# An antibody Fv against a KTSC domain

A leucine on a helix of the target, a KTSC domain-containing protein from Chitinophagaceae, lay at the center of this site. All three heavy-chain loops of the starting antibody Fv touched it, while the light chain met nearby glutamates.

Target sequence: MGKPVFTTKSTTIHRIDYNDKEKSMEIEFRSGNVYRYYDIPARLWKVFQLYIECEGSPGSFFNEYIKGQFTSEKIKDVNAEED

Starting design: VH: EVQLLESGGGLVQPGGSLRLSCAASGFTIDELLMSWVRQAPGKGLEWVSSILPLINITYYADSVKGRFTISRDNSKNTLYLQMNSLRAEDTAVYYCARTGVTSSGTPTGMDVWGQGTTVTVSS VL: QAVLTQPASLSASPGASASLTCTLRSGINVGDYKIYWYQQKPGSPPQYLLRYESDSDKQQGSGVPSRFSGSKDASANAGILLISGLQSEDEADYYCMIIHNKGRVFGGGTKLTVL

Predicted starting complex, target first:
């Protein structure tokens, strides 16, 4: 059980929460929308943390190495209540 | 025992090229962040380059960007630094270093260093 | 305009404490950085001592005695390495480091003399 990572300097991502038991990653965007990504290898999460620690953009890493490459589910949609 | 062993240093003229090697033992080089750090004679430490594990994301000091290339060969468990367009100010001892991890997986500092290999750039 | 500034030398007596400073330039704030410390003895590669961000986020290098500790002085915009109970083998060069602009930046180093 890891701690959530909060990104104060990202224009896109607010919080990343990796669950090592389930190999899942929750990403909360600055919009308030939350997505869960499945089958994320622990090694990829380790690299993501290193990238952020090296002052890399969390949004850039997500777009390049996670988005569209893993099964995902929107678990919170701040606009869903309007429809 | 975890060890890093640099090689490939030598005397080279300005404008020349050299490739440094760093053989790792006791761990798999593709599992940890690897770095090159140099030290000019009588001077302090200067970080040169790093490469992330798993994926080929690389970082370079401004002083070497466009001239140096960090890479690894997982089949040989070896890190490389290709140095091109060498200058007198590149004269230094070059260290290979790894960034360790805690038992919880959090990165540490550069916890294992090699003995260094000496590069001398002189006409 | 170095990113990190360290005094070139410091002397202290055996058994005393030494407080080594690592000052960040104006425009960046020590509160935003993890401060890494390394020791180097003549003829040897550097050795990792510790990392400090806060009392709840710090890490001691393997085999590094607890008399080595890190802290920050926010008013001075500086990281601090404290060495208590100084011993003759603590005579060495000490470097601080931060991760800044996607790279690692070392301070110029402090030569600690124990006399």
């Amino acid at each position: 059980m890891g701690k959530p990572v909060f990104t104060t300097k990202s224009t896109t991502i607010h919080r990343i929460d990796y669950n090592d038991k389930e190999k899942s990653m929750e990403i909360e965007f600055r919009s308030g929308n939350v997505y869960r990504y499945y089958d994320i290898p622990a090694r990829l999460w380790k690299v993501f943390q290193l990238y952020i620690e090296c002052e890399g953009s969390p949004g850039s890493f997500f777009n390049e190495y996670i988005k569209g490459q893993f099964t995902s589910e929107k678990i919170k949609d701040v606009n869903a209540e309007e429809d | 025992e975890v060890q890093l062993l640099e090689s490939g240093g030598g005397l080279v003229q300005p404008g020349g090229s050299l490739r440094l090697s760093c053989a790792a033992s006791g761990f798999t080089i593709d599992e940890l962040l690897m770095s090159w750090v140099r030290q000019a004679p009588g001077k302090g430490l200067e970080w040169v380059s790093s490469i992330l594990p798993l994926i080929n994301i690389t970082y370079y000091a401004d002083s070497v960007k466009g001239r140096f290339t960090i890479s690894r060969d997982n089949s040989k468990n070896t890190l490389y630094l290709q140095m091109n367009s060498l200058r007198a100010e590149d004269t230094a001892v070059y260290y290979c270093a790894r960034t360790g991890v805690t038992s919880s997986g959090t990165p540490t500092g550069m916890d294992v260093w090699g003995q260094g290999t000496t590069v001398t750039v002189s006409s | 305009q170095a990113v990190l500034t360290q005094p070139a030398s410091l002397s202290a007596s055996p058994g005393a404490s030494a407080s080594l400073t690592c000052t960040l330039r104006s425009g960046i704030n020590v509160g935003d950085y993890k401060i890494y410390w390394y020791q180097q003895k003549p003829g040897s590669p550097p050795q990792y001592l510790l990392r400090y961000e806060s009392d709840s986020d710090k890490q001691q290098g393997s085999g590094v005695p607890s008399r080595f500790s890190g802290s920050k002085d926010a008013s001075a915009n500086a990281g601090i390495l404290l060495i208590s109970g100084l011993q003759s083998e603590d005579e060495a060069d000490y470097y601080c480091m931060i991760i800044h602009n996607k790279g690692r930046v070392f301070g110029g180093g402090t030569k600690l003399t124990v006399l």

Every structure and outcome here was computed, with a prediction and no assay deciding how each design fared. HC and LC mark the binder's heavy- and light-chain residues, numbered sequentially along each chain; unmarked residues belong to the target. Each design was made from the running best and compared with it.

## The LC loop at E55

Design 1, LC N101D, left predicted binding unchanged. Asparagine and aspartate both hydrogen-bonded to E55 through their backbone, a contact that need not depend on the side chain. LC K102 stopped packing against E55, at no evident cost.

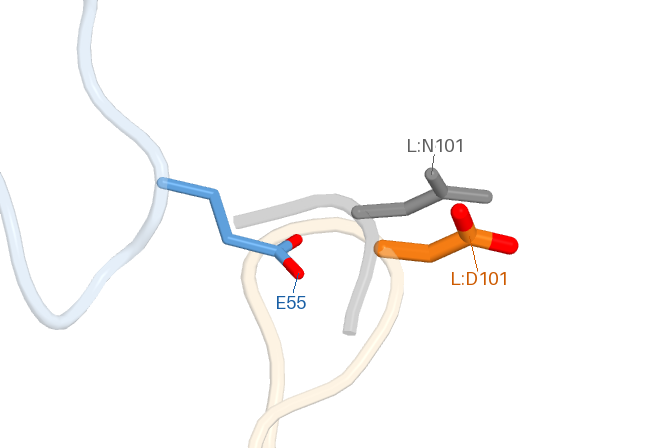
LC N101D is shown beside E55, with the old side chain gray, the new one orange and target residues blue. These views use one predicted model apiece and draw its polar contacts as dashes; the text counts only contacts that most of the models share.

Design 2, LC N101R+K102V, was predicted to bind more weakly. LC R101 kept the backbone hydrogen bond to E55, whereas LC V102 kept the lysine's packing but lost its backbone bond. That loss may explain the result, although neither edit was tried alone.

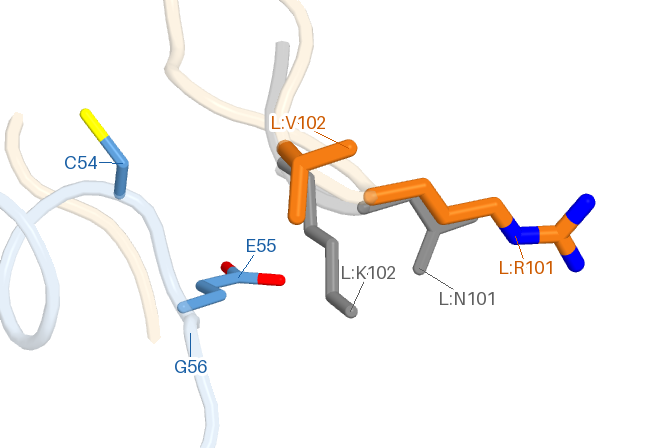
LC N101R+K102V is shown with C54, E55 and G56.

## The HC loops around L50

Design 3, HC P107V, was predicted to be advantageous and became the running best. Proline had touched only L50, while valine lay against Q49, L50 and E53. Elsewhere, HC L33 reached C54, HC V101 reached L50, and LC R51 formed a salt bridge with E53. Proline restricts the backbone, so replacing it may have let CDR-H3 and its neighbors settle better against the helix.

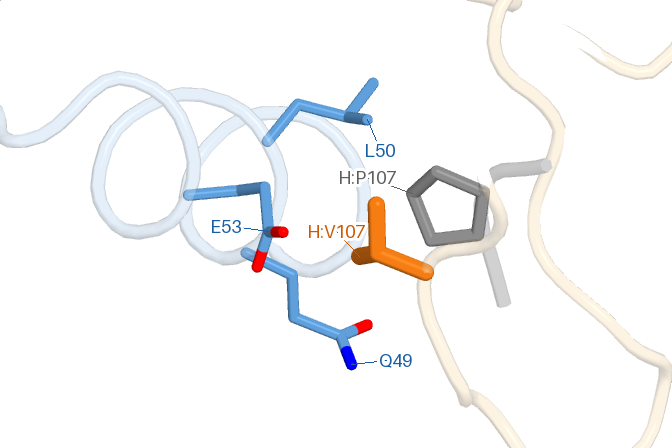
HC P107V is shown with Q49, L50 and E53.

Design 4, HC P53L+L54F, was predicted to be tolerated but was not kept. HC L53 gave up proline's contacts with V47 and L50, and HC F54 touched R43 and V47 where leucine had touched L44 and V47. HC D30 lost its hydrogen bond to R43, and HC L33 left L50. New contacts may have compensated: HC E31 met R43 and paired with K46, and HC L52 reached V47.

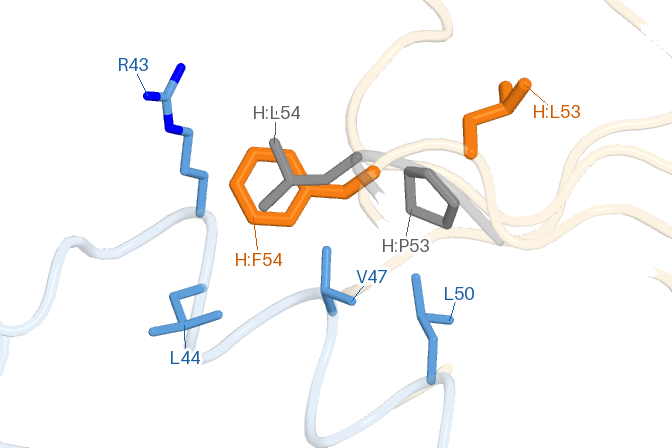
HC P53L+L54F is shown with R43, L44, V47 and L50.

Design 5, HC S103R+S104G, made no difference to predicted binding. HC position 103 had no stable target contact with either side chain, and HC position 104 only grazed the target's N-terminal end, so little was there to gain or lose.

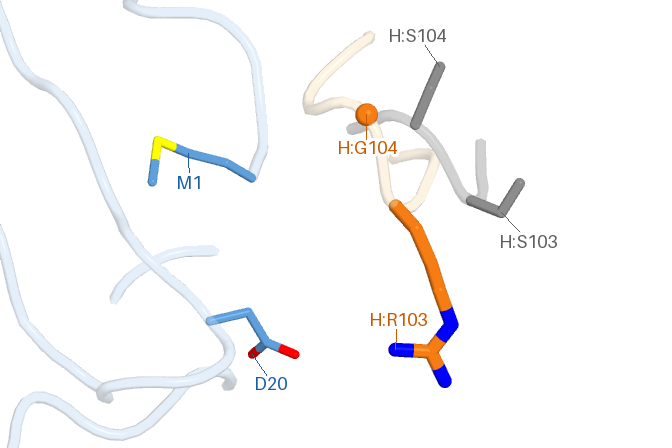
HC S103R+S104G is shown with M1 and D20.

## The helix end at E53 and C54

Design 6, HC L33F + LC H100Y, was disfavored by the calculation. Phenylalanine touched L50 and C54 as leucine had, and LC position 100 still only brushed E55. The contacts did not explain the decline; the larger ring at HC position 33 may have fitted less well, but that edit was not isolated.

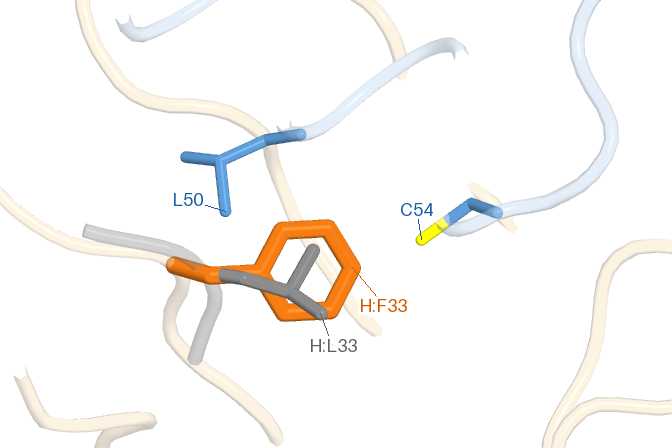
HC L33F is shown with L50 and C54.

With design 7, LC D32Y+I99N, predicted binding was unchanged. LC I99 had rested against E53 and E55, and asparagine instead hydrogen-bonded to the backbone of E53, perhaps an even exchange. LC Y32 stayed at the fringe, near T8 and K9.

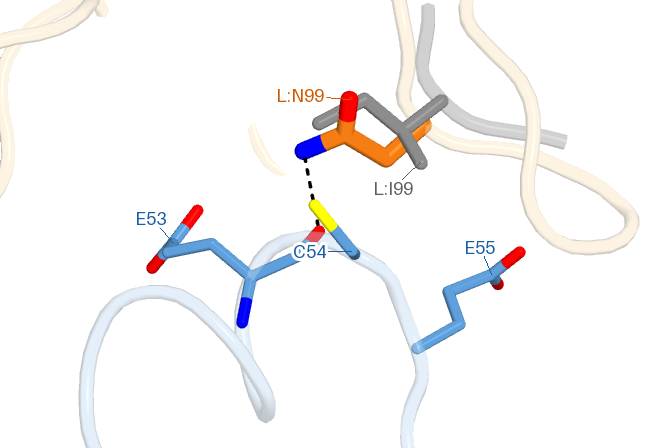
LC I99N is shown with E53, C54 and E55.

Design 8, HC I57L+Y59F, reduced predicted binding. HC L57 still met Y51 and HC F59 still met C54, but the salt bridge between LC R51 and E53 disappeared. The local contacts gave no clear reason why shifting a methyl branch and removing a hydroxyl should carry a cost.

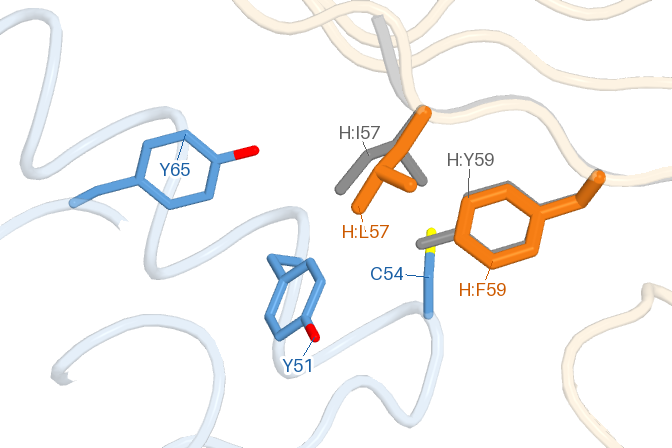
HC I57L+Y59F is shown with Y51, C54 and Y65.

Design 9, HC L33W+G105N, was predicted to be severely damaging. Tryptophan retained contact with L50 and C54 and added a hydrogen bond to the L50 backbone. HC N105 preserved glycine's backbone bond to Q49, but HC V107 lost its packing there. The bulky indole may have crowded the interface, or CDR-H3 may have needed glycine's flexibility. An extra hydrogen bond did not guarantee a better design.

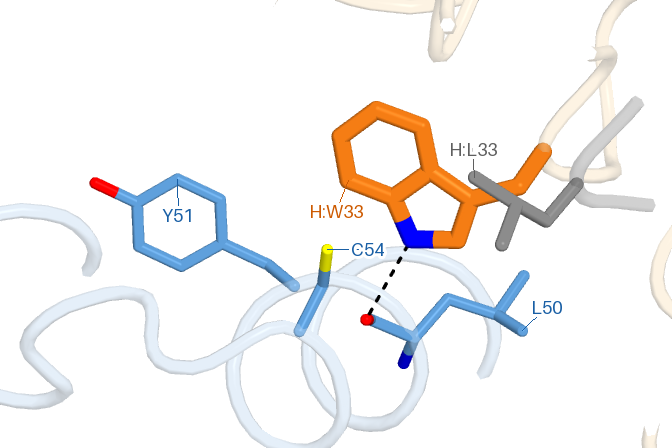
HC L33W is shown with L50, Y51 and C54.

Design 10, HC L33I, was predicted to bind more weakly. Isoleucine held L50 but no longer reached C54. HC L52 and HC V101 also left L50, and HC P53 left V47, although HC I57 gained F61 and Y65. Since isoleucine matches leucine in size but branches nearer the backbone, this position probably depended on shape, a reading consistent with both aromatic variants.

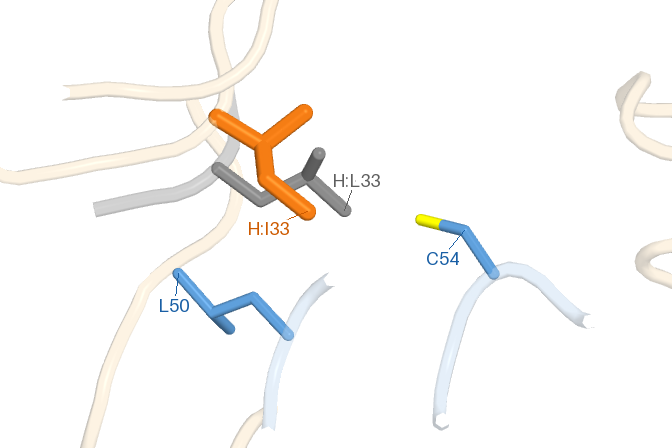
HC L33I is shown with L50 and C54.

## The lysines near the target's N terminus

Design 11, HC T106D + LC Y33R, improved predicted binding, and both edits entered the running best. Neither original residue had a lasting target contact. HC D106 formed a salt bridge with K3, while LC R33 sat near the like charge of K9. LC K102 gained a hydrogen bond to the E55 backbone, and LC R51 lost its bridge to E53. The pairing with K3 was a plausible source of the gain, but the edits were not separated.

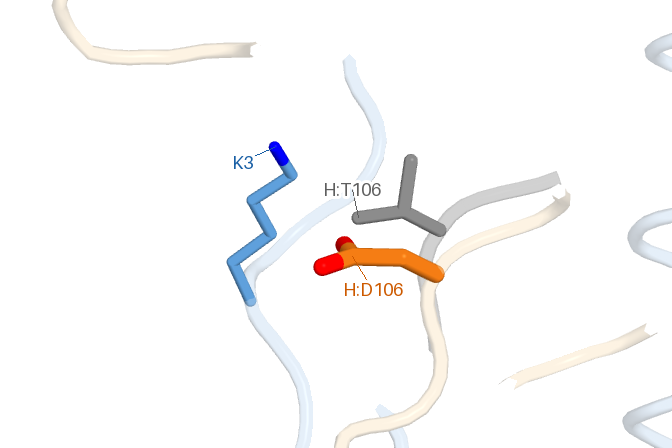
HC T106D is shown with K3.

## The hydrophobic face from V47 to Y51

Design 12, HC L52V+L54T, was neutral in the calculation. The shorter HC V52 kept Y51 but lost L50, and HC T54 exchanged packing against V47 for a hydrogen bond to R43. HC I55 gained Y51. HC position 54 apparently lay close enough to the polar rim to use either kind of chemistry.

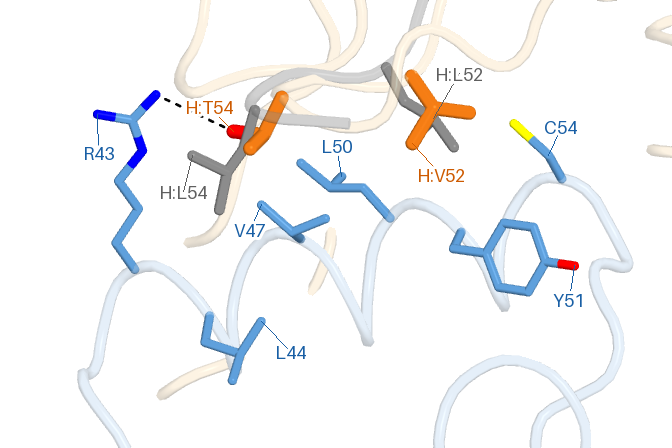
HC L52V+L54T is shown with R43, V47, L50 and Y51.

Design 13, HC P53K + LC H100N, was strongly disfavored by the calculation. Lysine lost proline's contacts with V47 and L50, while LC position 100 remained marginal to E55. HC E31 and HC L54 gained contacts around R43, but HC G105 lost its bond to Q49, and LC I99 and LC N101 let go of E55. Design 4 had lost the same proline contacts without penalty, so a charge beside this hydrophobic face was a likelier cause, though an unproven one.

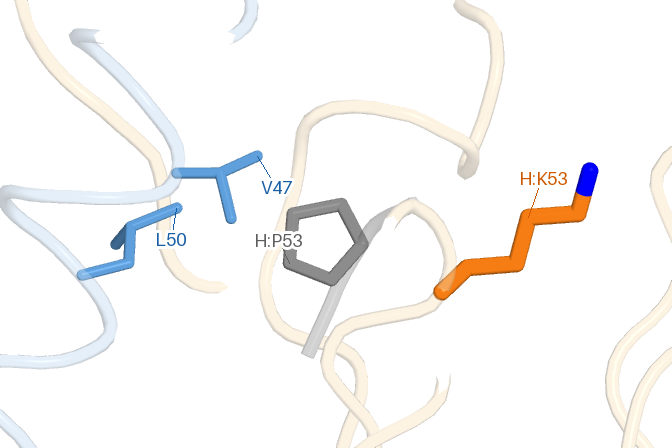
HC P53K is shown with V47 and L50.

Design 14, HC V107P + LC I99V, was predicted to be damaging. Proline touched L50 as well as valine's partners, Q49 and E53, and LC V99 traded E53 for C54 while keeping E55. The salt bridge from HC D106 to K3 was lost. Together with design 3, this suggested that valine at HC position 107 helped through loop shape more than reach, although the LC edit may have contributed here.

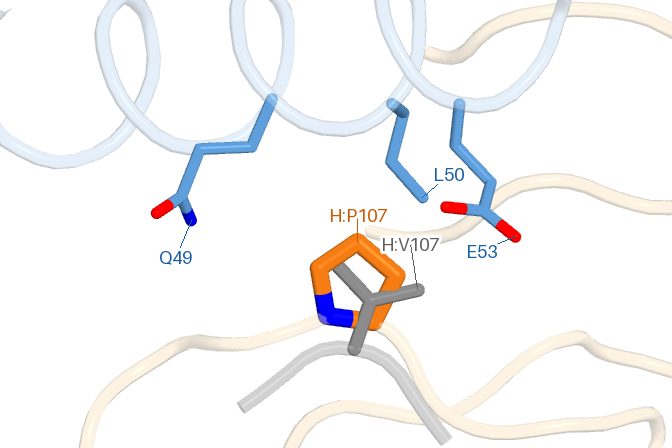
HC V107P is shown with Q49, L50 and E53.

Design 15, HC L52I + LC H100N, was predicted to be tolerated. Isoleucine kept L50 and Y51 and added V47, while HC P53 lost its packing and HC E31 and HC L54 gained contacts around R43. LC N100 again only skimmed E55. Its tolerance here pointed further toward the lysine as the problem in design 13.

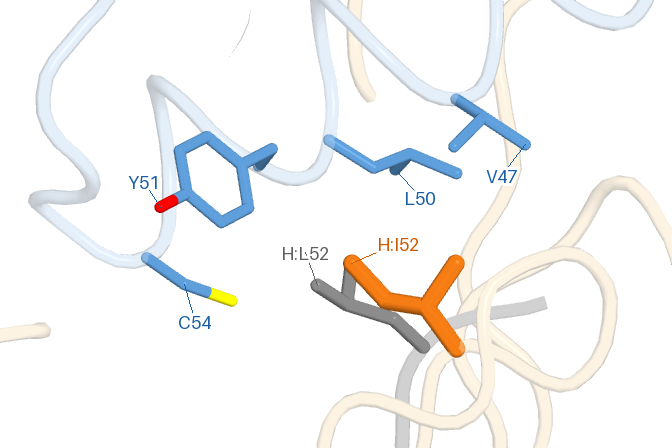
HC L52I is shown with V47, L50, Y51 and C54.

## The charged ends of the helix

Design 16, HC E31D+G100R, was predicted to bind more tightly and became the running best. Glutamate had made only glancing contact with K46 and L50, whereas aspartate packed against R43 and K46 and formed a salt bridge with K46. HC R100, like the glycine before it, made no stable target contact. HC L54 gained L44 and HC V101 gained Q49, while HC G105 lost its bond to Q49. The shorter acid may have suited this basic patch, but an indirect effect of the arginine remained possible.

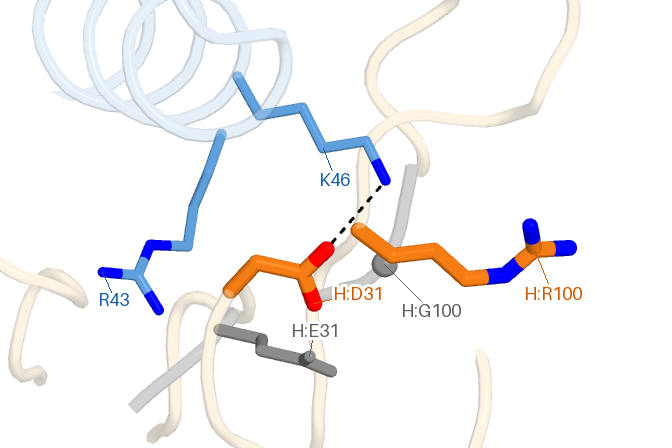
HC E31D+G100R is shown with R43 and K46.

Design 17 repeated LC N101D on this background, and predicted binding was again unchanged. The backbone bond to E55 persisted, although LC K102 lost its hydrogen bond to the E55 backbone.

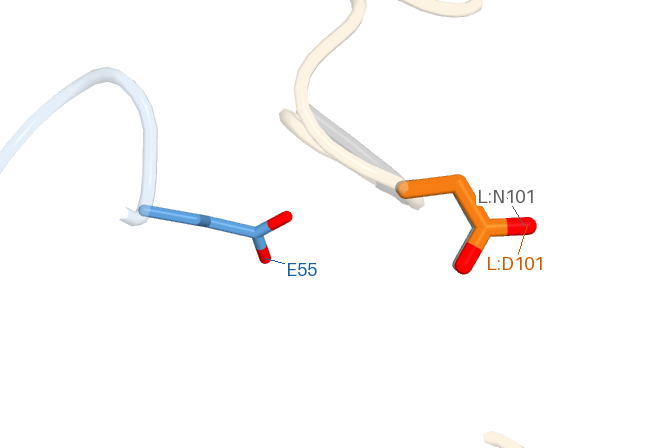
LC N101D is shown with E55.

Design 18, HC S103D + LC R104K, was neither favored nor disfavored by the calculation. HC position 103 still found no partner, LC K104 lost arginine's faint contact with E53 and C54, and LC I99 gained C54. Both edited positions appeared peripheral.

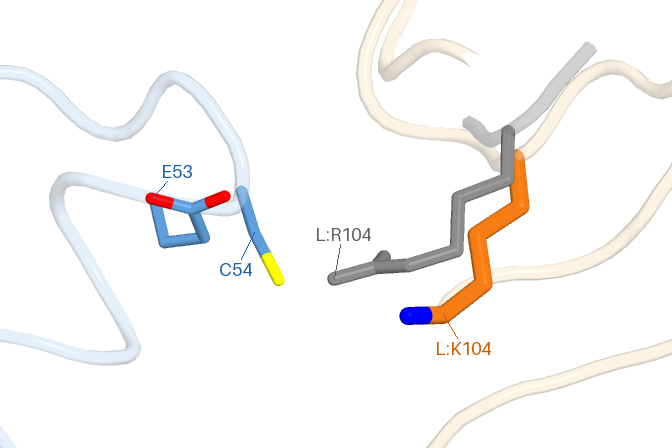
LC R104K is shown with E53 and C54.

## The whole interface

Design 16 was the best overall, carrying HC E31D+G100R+T106D+P107V and LC Y33R. Its predicted binding was greatly improved over the start, and its interface was modelled with confidence.

Final design: VH: EVQLLESGGGLVQPGGSLRLSCAASGFTIDDLLMSWVRQAPGKGLEWVSSILPLINITYYADSVKGRFTISRDNSKNTLYLQMNSLRAEDTAVYYCARTRVTSSGDVTGMDVWGQGTTVTVSS VL: QAVLTQPASLSASPGASASLTCTLRSGINVGDRKIYWYQQKPGSPPQYLLRYESDSDKQQGSGVPSRFSGSKDASANAGILLISGLQSEDEADYYCMIIHNKGRVFGGGTKLTVL

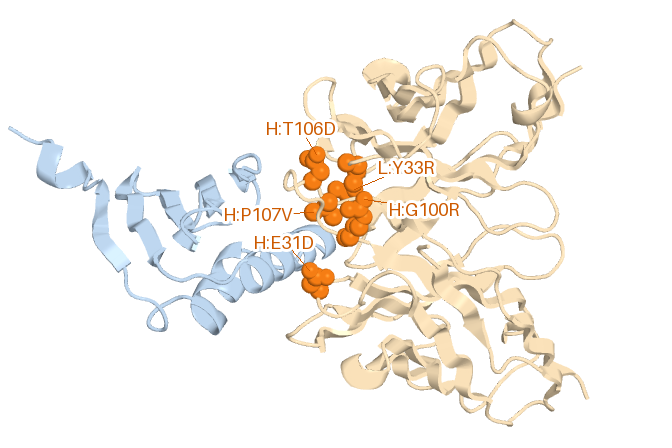
The final complex is shown with the target pale blue, the binder pale orange and the side chains that differ from the start as orange spheres.

The predictions favored a closely fitted hydrophobic surface over V47, L50, Y51 and C54, supplied by HC L33, HC V101 and the CDR-H2 residues HC L52, HC P53, HC L54, HC I55, HC I57 and HC Y59. The clearest preferences, each from a single edit, were leucine over isoleucine at HC position 33 and valine over proline at HC position 107. HC positions 52 and 54 were more permissive.

Around that core, the favored designs placed aspartates at HC position 31, facing R43 and K46, and HC position 106, near K3. Each arrived with another edit, and the K3 bridge was not among the final contacts. At the acidic end, LC K34 and LC Y36 offered E53 a positive charge and a hydrogen bond, while the backbone at LC positions 101 and 102 held E55.

On the less certain evidence of paired edits, the predictions argued against aromatic residues at HC position 33, lysine at HC position 53, HC I57L+Y59F and LC N101R+K102V. Overall, they favored preserving the shape of the hydrophobic core and placing acids opposite the lysines at its rim.